Designing a nanobody against the flagellar protein FliT

The target is FliT, a flagellar protein from Methylophaga thiooxydans. The site is a mostly helical surface, with a short loop, where nonpolar side chains lie among polar and charged ones.

Target sequence: MSDTDIINQTIQLTLQSIAFAEQAEWEQLQQNEAKRQAMITSLNNLDFDDSDASSMRHQITQLIDLNETLSALCVAERDKMAVEIKHINKGKKATSAYMK

Starting nanobody: QVQLQESGGGLVQAGGSLRLSCAASGRTFSYYSMGWFRQAPGKEREFVATISRSGDSTYYTDSVKGRFTISRDNAKNTVYLQMNSLKPDDTAVYYCAATLLSYPTNTLEGEYAYWGQGTQVTVSS

Folding the sequences together gives this model.
Amino acid sequence: MSDTDIINQTIQLTLQSIAFAEQAEWEQLQQNEAKRQAMITSLNNLDFDDSDASSMRHQITQLIDLNETLSALCVAERDKMAVEIKHINKGKKATSAYMK
Amino acid sequence: QVQLQESGGGLVQAGGSLRLSCAASGRTFSYYSMGWFRQAPGKEREFVATISRSGDSTYYTDSVKGRFTISRDNAKNTVYLQMNSLKPDDTAVYYCAATLLSYPTNTLEGEYAYWGQGTQVTVSS
């Protein structure tokens, strides 16, 4: 599997996770994130410092920006759920894949 | 591949301050989210603080909020942990960690791919 294939597959998985988060499909998001995390392990083995890797550096920058979008969506949901828990006050637990 | 090396640990009296540094190799340091973890004797390694790749977002474990500050200087390939008002309970080996992508708050050690060897911080009463 080429280095470009690893980055492109991770981009596609990240776009899918963003879509699930925007549609509040949190269980599907959790399943997709397991796949994405496996790809991220492979990404951390790539050599972005190589002088011949300028195309990969551009692609990884795109992926990093998408990941920041996904992270913001997940943080906002976590914060919303935390406020709701305080308001209820009686210890009802909200189960969320994104609060781990 | 990113290599990380901590420095700045040592022995300090309670109420004192220390500043930890973590130097990173390579020219792609600004791609990585960074974190600090610590492990006290006989305990599991625990999250301390995390900082986004740009430095714009930070998050801390409750026990260090208001006392510790994480920061980074991407031009110097370095992340810092300023530790003020130190307590004996802060005694631990402190580890710097990095990962290419973050997922929500980066509080789990399994989210980090690269680790330093650690620096000992000892706080005496």
């Amino acid at each position: 599997m080429s280095d470009t294939d690893i980055i492109n597959q991770t981009i596609q998985l990240t776009l899918q996770s963003i879509a699930f988060a925007e549609q509040a499909e949190w269980e599907q998001l959790q399943q997709n994130e397991a796949k994405r995390q496996a790809m991220i392990t492979s990404l951390n083995n790539l050599d972005f410092d190589d002088s011949d890797a300028s195309s990969m550096r551009h692609q990884i920058t795109q992926l990093i920006d998408l990941n920041e979008t996904l992270s913001a969506l997940c943080v906002a949901e976590r914060d919303k759920m935390a406020v709701e828990i305080k308001h209820i006050n009686k210890g009802k637990k909200a189960t969320s894949a994104y609060m781990k | 591949q990113v290599q990380l090396q901590e420095s700045g640990g040592g022995l300090v009296q309670a109420g004192g301050s220390l500043r930890l540094s973590c130097a990173a190799s390579g020219r792609t340091f600004s791609y990585y989210s960074m974190g600090w973890f610590r492990q006290a004797p006989g305990k599991e390694r625990e999250f301390v603080a995390t900082i986004s790749r740009s430095g714009d977002s930070t998050y801390y474990t409750d026990s260090v909020k208001g006392r510790f500050t994480i920061s980074r200087d991407n031009a110097k390939n370095t992340v810092y942990l300023q530790m003020n008002s130190l307590k004996p309970d802060d005694t631990a080996v402190y580890y710097c960690a990095a990962t290419l992508l973050s997922y929500p708050t980066n509080t789990l050690e399994g989210e980090y791919a690269y680790w330093g060897q650690g620096t000992q911080v000892t706080v005496s009463s």

Every structure and outcome here comes from computation, not measurement. Residues are numbered sequentially along each chain, not by an antibody scheme.

At the start, the nanobody's CDR1 loop meets the target's Phe48 and Asp49, CDR2 reaches Glu68, and CDR3 lies across Ile40, Asn44 and Asn67. Each variant modifies the incumbent, the best design so far. Mutations are always in the nanobody, and the partners they touch belong to the target.

What happens with Arg27→Asn in CDR1 and Pro104→Met in CDR3? The prediction is about level, so the starting design stays. Arg27 hydrogen-bonded to Asp49 but sat near the like-charged Arg57; asparagine gives up both and rests against Asp50. Where proline grazed Ser71 and Val75, methionine bonds to Ser71 through its backbone and meets Cys74, Val75 and Tyr98. Gains and losses may cancel.

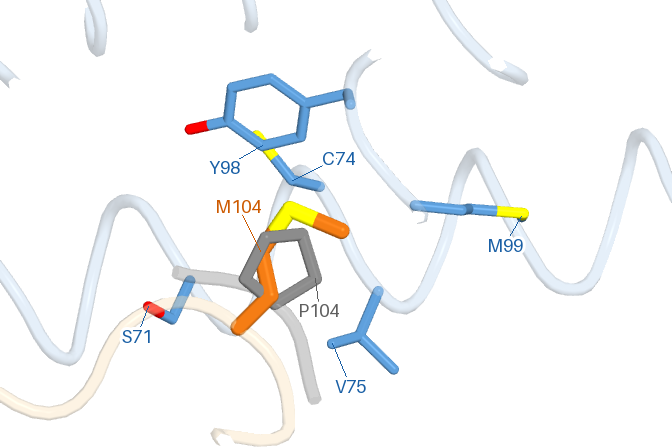
Pro104→Met near Ser71, Cys74, Val75 and Tyr98, with the old side chain gray, the new one orange and target residues blue. Throughout, dashed lines are the polar contacts of just the one model drawn; a bond that most other predictions lack is treated as absent in the text.

How do Gly26→Asn in CDR1 and Ser102→Leu in CDR3 fare? This variant comes out ahead in the prediction and becomes the incumbent. Position 26 only brushes Asp49 either way, and leucine reduces serine's backbone hydrogen bond with Asn67 to a light touch. These contacts do not explain the gain.

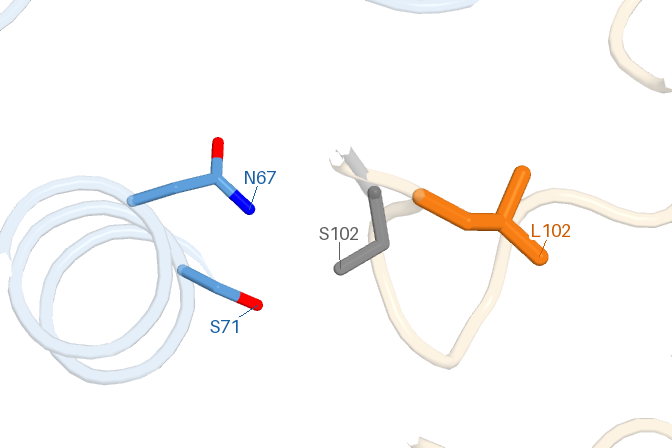
Ser102→Leu beside Asn67 and Ser71.

What about Leu101→Ala alone? It is predicted to bind more tightly and is carried forward. Leu101 lay against Ile40, Leu63, Ile64 and Asn67, whereas alanine makes a backbone hydrogen bond to Asn67. The nanobody repositions, and Leu102 now reaches Ile40, although Tyr103 loses Glu33, Arg36 and Leu70. The smaller residue probably lets the loop settle differently, with its neighbor covering nonpolar surface.

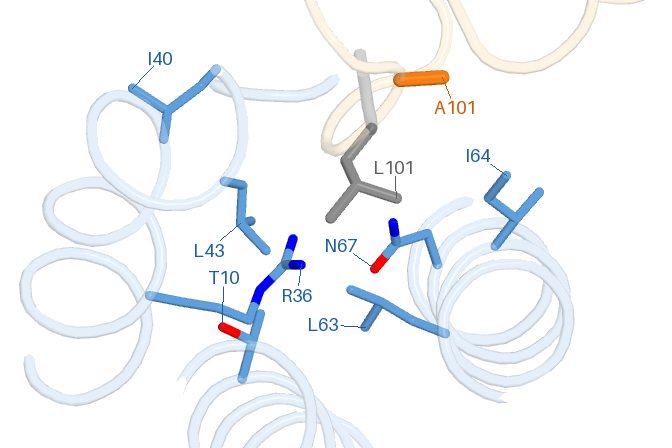
Leu101→Ala among Ile40, Leu63, Ile64 and Asn67.

Where do Leu102→Ser and Tyr103→Arg lead? The variant falls far behind in the prediction, with no reliable placement on the target. Leu102 had rested against Arg36 and Ile40, and Tyr103 against Gln37. Losing nonpolar bulk could matter, as could a positive charge near Arg36.

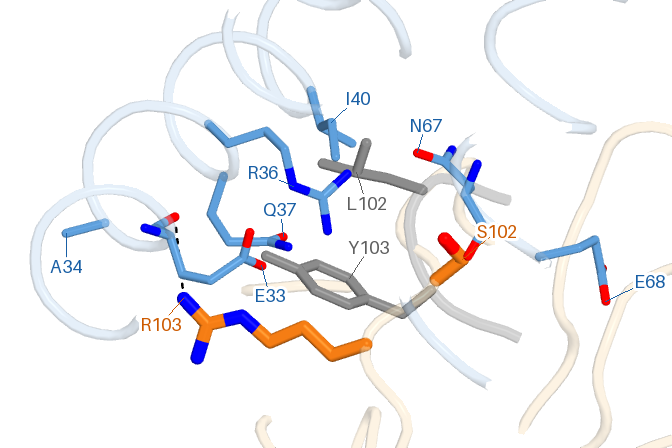
Leu102→Ser and Tyr103→Arg near Arg36, Gln37 and Ile40.

What comes of Arg27→Asn, Leu100→Lys and Glu111→Asp? Predicted binding is much weaker, and the complex is too uncertain to read. In the incumbent, Arg27 bonds to Asp49, Glu111 bonds to Gln37, and Leu100 in CDR3 nestles against Leu43, Asn44 and Phe48. A charged lysine in that largely nonpolar spot is a plausible cause, though it is not tested alone.

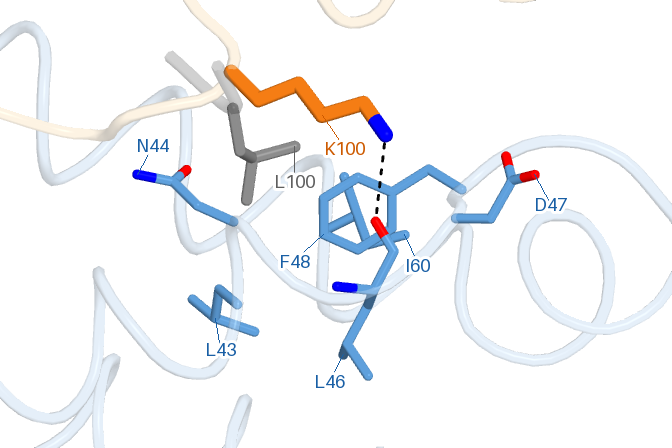
Leu100→Lys beside Leu43, Asn44 and Phe48.

How does Leu102→Phe do alongside Leu108→Arg, also in CDR3? The pair comes out far behind in the prediction. Phenylalanine touches Ile40, Leu63 and Asn67 but lacks leucine's Arg36 contact and backbone bond to Asn67. Leu108 skimmed Gln37, and arginine finds no lasting partner. The rigid ring may fit less well than a branched chain.

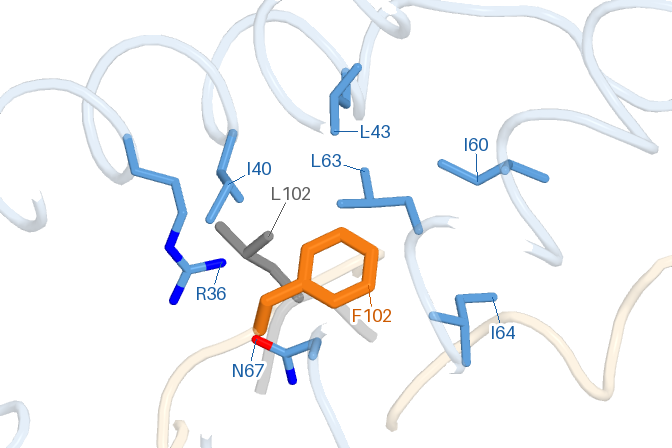
Leu102→Phe near Ile40, Leu63 and Asn67.

And Thr28→Tyr in CDR1 with Leu102→Met? This variant is predicted to bind far more weakly. Methionine reaches beyond Ile40 to Leu43, Leu63 and Ile64, and its backbone bonds to Arg36 instead of Asn67. Tyrosine meets Phe48 and Arg57 but forfeits threonine's hydrogen bonds to Asp49, while Arg27 loses part of its own hold there. The loosened grip on Asp49 may outweigh the added packing.

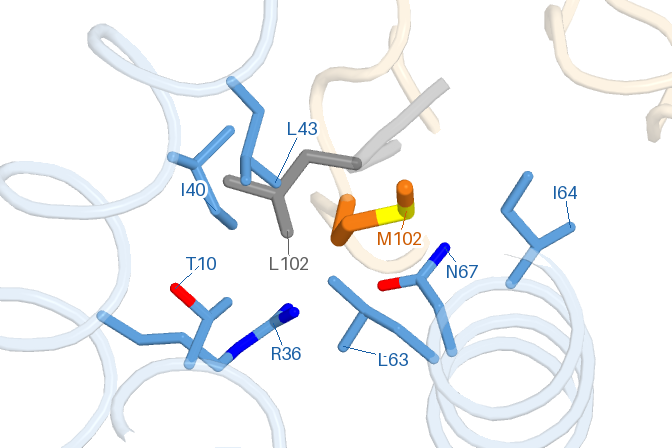
Leu102→Met among Ile40, Leu43, Leu63 and Ile64.

What if Arg27→Asn joins Ala101→Leu and Leu102→Ile? The prediction puts the result far behind and yields no trustworthy arrangement. The mutations alter Arg27, which held Asp49, and the pair whose backbones bonded to Asn67. Restoring leucine at 101 reverses an earlier gain, and isoleucine's branch close to the backbone may crowd the loop further.

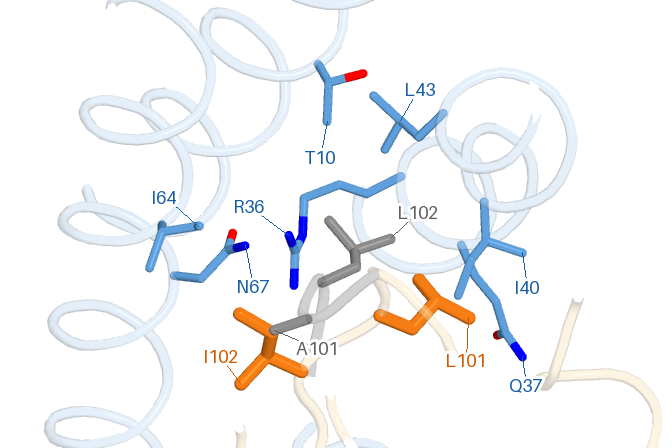
Ala101→Leu and Leu102→Ile near Ile40, Ile64 and Asn67, with the variant laid onto the earlier design's pose.

What do Tyr31→Asn in CDR1 and Thr99→Leu in CDR3 bring? They bring a large drop in predicted binding. Tyr31 spanned Phe48, Arg57, Ile60, Thr61 and Ile64; the smaller asparagine keeps only Thr61, now with a hydrogen bond, and Ile64. Leucine's side chain cannot replace Thr99's hydrogen bond to Asn44. The nanobody also moves, weakening its hold on Phe48 and Asp49.

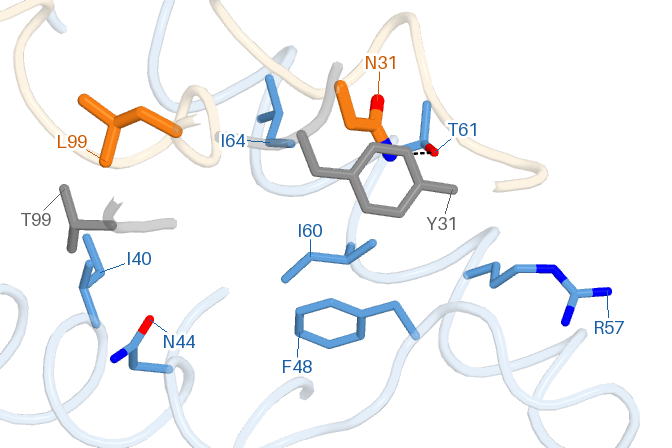
Tyr31→Asn and Thr99→Leu near Asn44, Phe48, Thr61 and Ile64.

What does Leu102→Ser do by itself? It comes out far behind in the prediction. Serine hydrogen-bonds with Arg36 and Asn67, but the Ile40 contact disappears, the nanobody shifts, and Tyr31 leaves Arg57. This isolated mutation suggests that, with alanine at 101, polar bonds cannot substitute for leucine's nonpolar bulk.

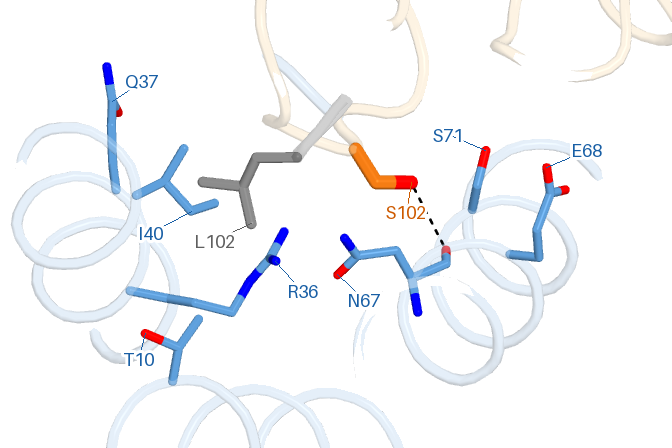
Leu102→Ser near Arg36, Ile40 and Asn67.

How about Ser54→Asn in CDR2, with Thr105→Val and Asn106→Glu in CDR3? The variant is predicted to bind more tightly and takes over as incumbent. Position 54 has no consistent partner before or after. Valine meets Ala97, where threonine had no stable contact, and glutamate trades asparagine's faint touch on Ile40 for a salt bridge with Arg78. Either new contact could contribute. In this model, Leu102 lies against Ile40, Leu63 and Ile64.

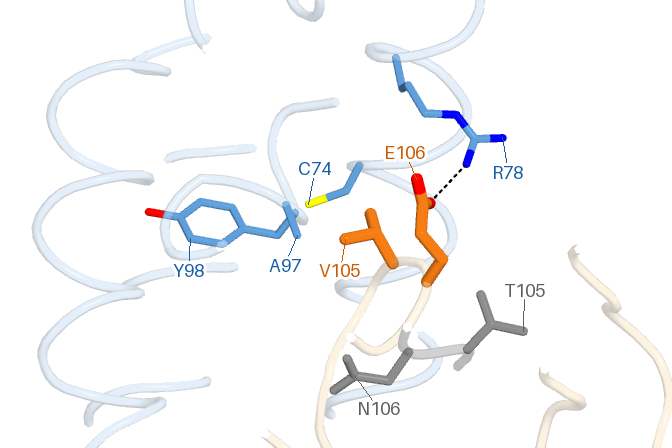
Thr105→Val and Asn106→Glu near Arg78 and Ala97, with the old binder laid onto the new pose.

What follows from Leu102→Phe with Tyr103→Ala? Predicted binding becomes much weaker. The ring at 102 keeps Ile40 and Leu63 and adds Leu43 and Asn67, but loses Ile64 and the backbone bond to Arg36. Alanine abandons tyrosine's contacts with Gln37 and Ile40, and Pro104 comes away from Leu70 and Ser71. The disturbance seems to spread along the loop.

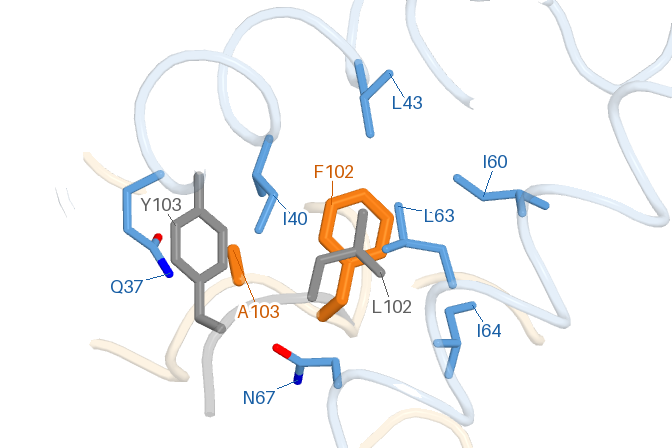
Leu102→Phe and Tyr103→Ala near Gln37, Ile40 and Leu63.

What is the effect of Leu102→Tyr and Pro104→Asn? The prediction places them far behind, without a dependable binding position. Tyrosine brings a bulky ring and a hydroxyl to leucine's nonpolar patch. Asparagine replaces a proline that sat against Leu70, Ser71 and Tyr98 and probably stiffened the loop. Either could be responsible.

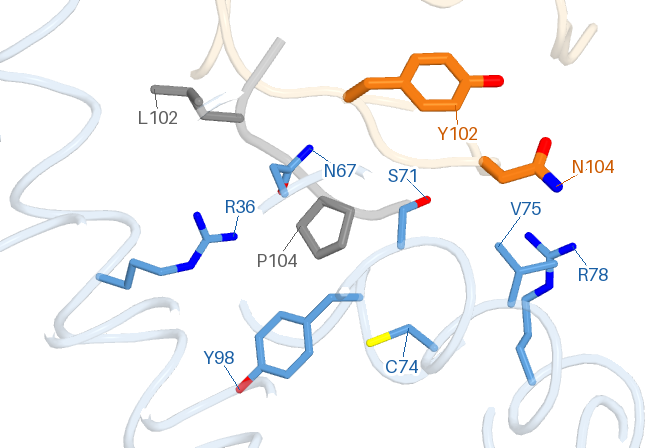
Leu102→Tyr and Pro104→Asn near Asn67, Ser71 and Tyr98, with the variant laid onto the earlier design's pose.

How do Leu100→Ser and Leu102→His compare with the incumbent? They are predicted to bind far more weakly, and no convincing complex emerges. Both put polar side chains where leucines covered nonpolar surface, Leu43 and Phe48 for the first and Ile40, Leu63 and Ile64 for the second. That likely removes much of the reward for burying these residues.

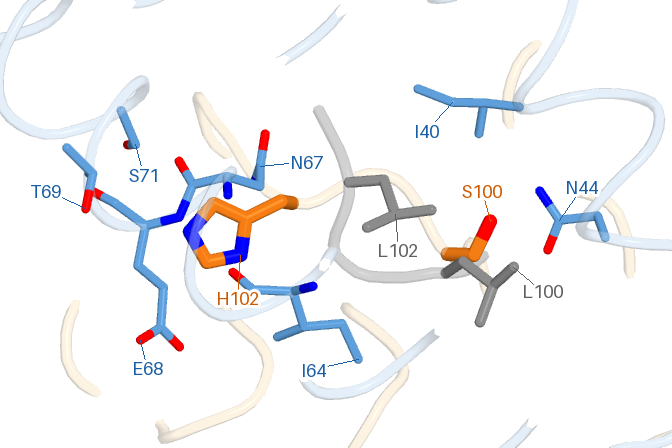
Leu100→Ser and Leu102→His near Ile40, Asn44 and Ile64, with the variant laid onto the earlier design's pose.

What happens under Ala101→Tyr, Tyr103→Ser and Val105→Leu? This variant lands far behind in the prediction. Tyr101 bonds to Glu33 and Arg36 in place of alanine's Asn67, Ser103 leaves Gln37 and Ile40, and Leu105 meets Gln30 and Glu33 rather than Ala97. The nanobody sits differently, and Leu102 loses Arg36 and Ile40. Bulk at 101 may be displacing the loop.

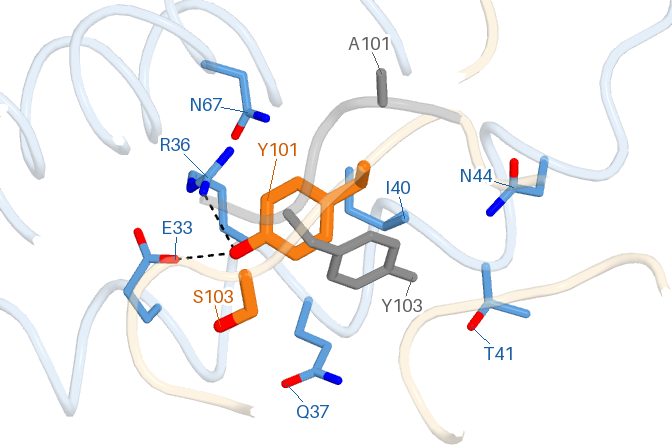
Ala101→Tyr and Tyr103→Ser near Glu33, Arg36, Gln37 and Ile40.

And what of Thr28→Ile with Arg53→Tyr in CDR2? Predicted binding is far weaker. The new residues keep the contacts with Phe48 and Ile64, respectively, but threonine's hydrogen bonds to Asp49 and arginine's salt bridge with Glu68 vanish. Tyr31 also loses Phe48 and Thr61, and Ala101 its bond to Asn67. Packing alone apparently cannot replace these polar links.

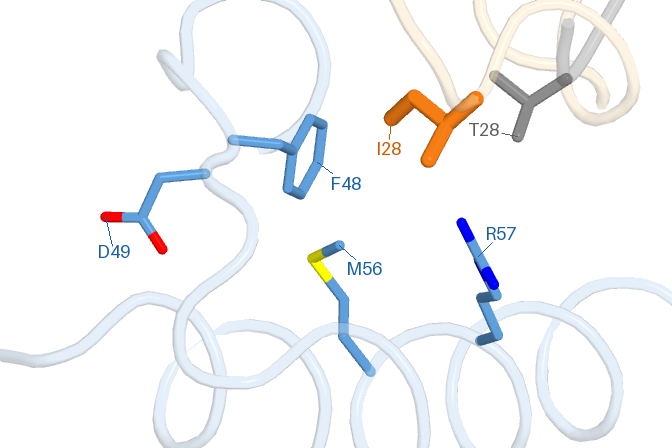
Thr28→Ile beside Phe48 and Asp49.

The best design overall carries Gly26→Asn, Ser54→Asn, Leu101→Ala, Ser102→Leu, Thr105→Val and Asn106→Glu. It comes out far ahead of the start in the prediction, with a confidently modelled interface.

Final nanobody: QVQLQESGGGLVQAGGSLRLSCAASNRTFSYYSMGWFRQAPGKEREFVATISRNGDSTYYTDSVKGRFTISRDNAKNTVYLQMNSLKPDDTAVYYCAATLALYPVETLEGEYAYWGQGTQVTVSS

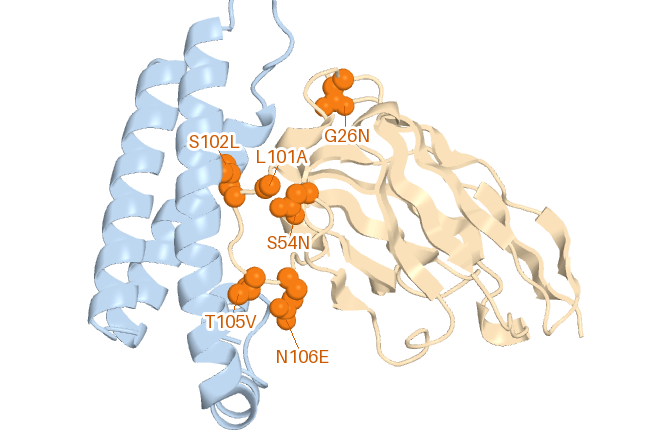
The whole final complex, with the target pale blue, the binder pale orange and side chains that differ from the start as orange spheres.

What does this target want from a binder? The predictions favor a nonpolar center, with the nanobody's Leu100 against the target's Leu43 and Phe48, and Leu102 against Ile40, Leu63 and Ile64. Between them they favor a small residue at 101, whose backbone bonds to Asn67. The evidence is clearest for alanine over leucine at 101 and leucine over serine at 102, which were tested singly.

Other preferences rest on combined mutations. The predictions favor keeping the broad rings of Tyr31 and Tyr103, and a small nonpolar Val105 near the target's Ala97. Around the center, they favor matched polar partners: Thr28 for the target's Asp49, Thr99 for Asn44, Arg53 for Glu68 and Glu106 for Arg78. They argue against polar side chains at 100 or 102, rings at 102, bulk at 101, and trading those outer hydrogen bonds and salt bridges for packing alone.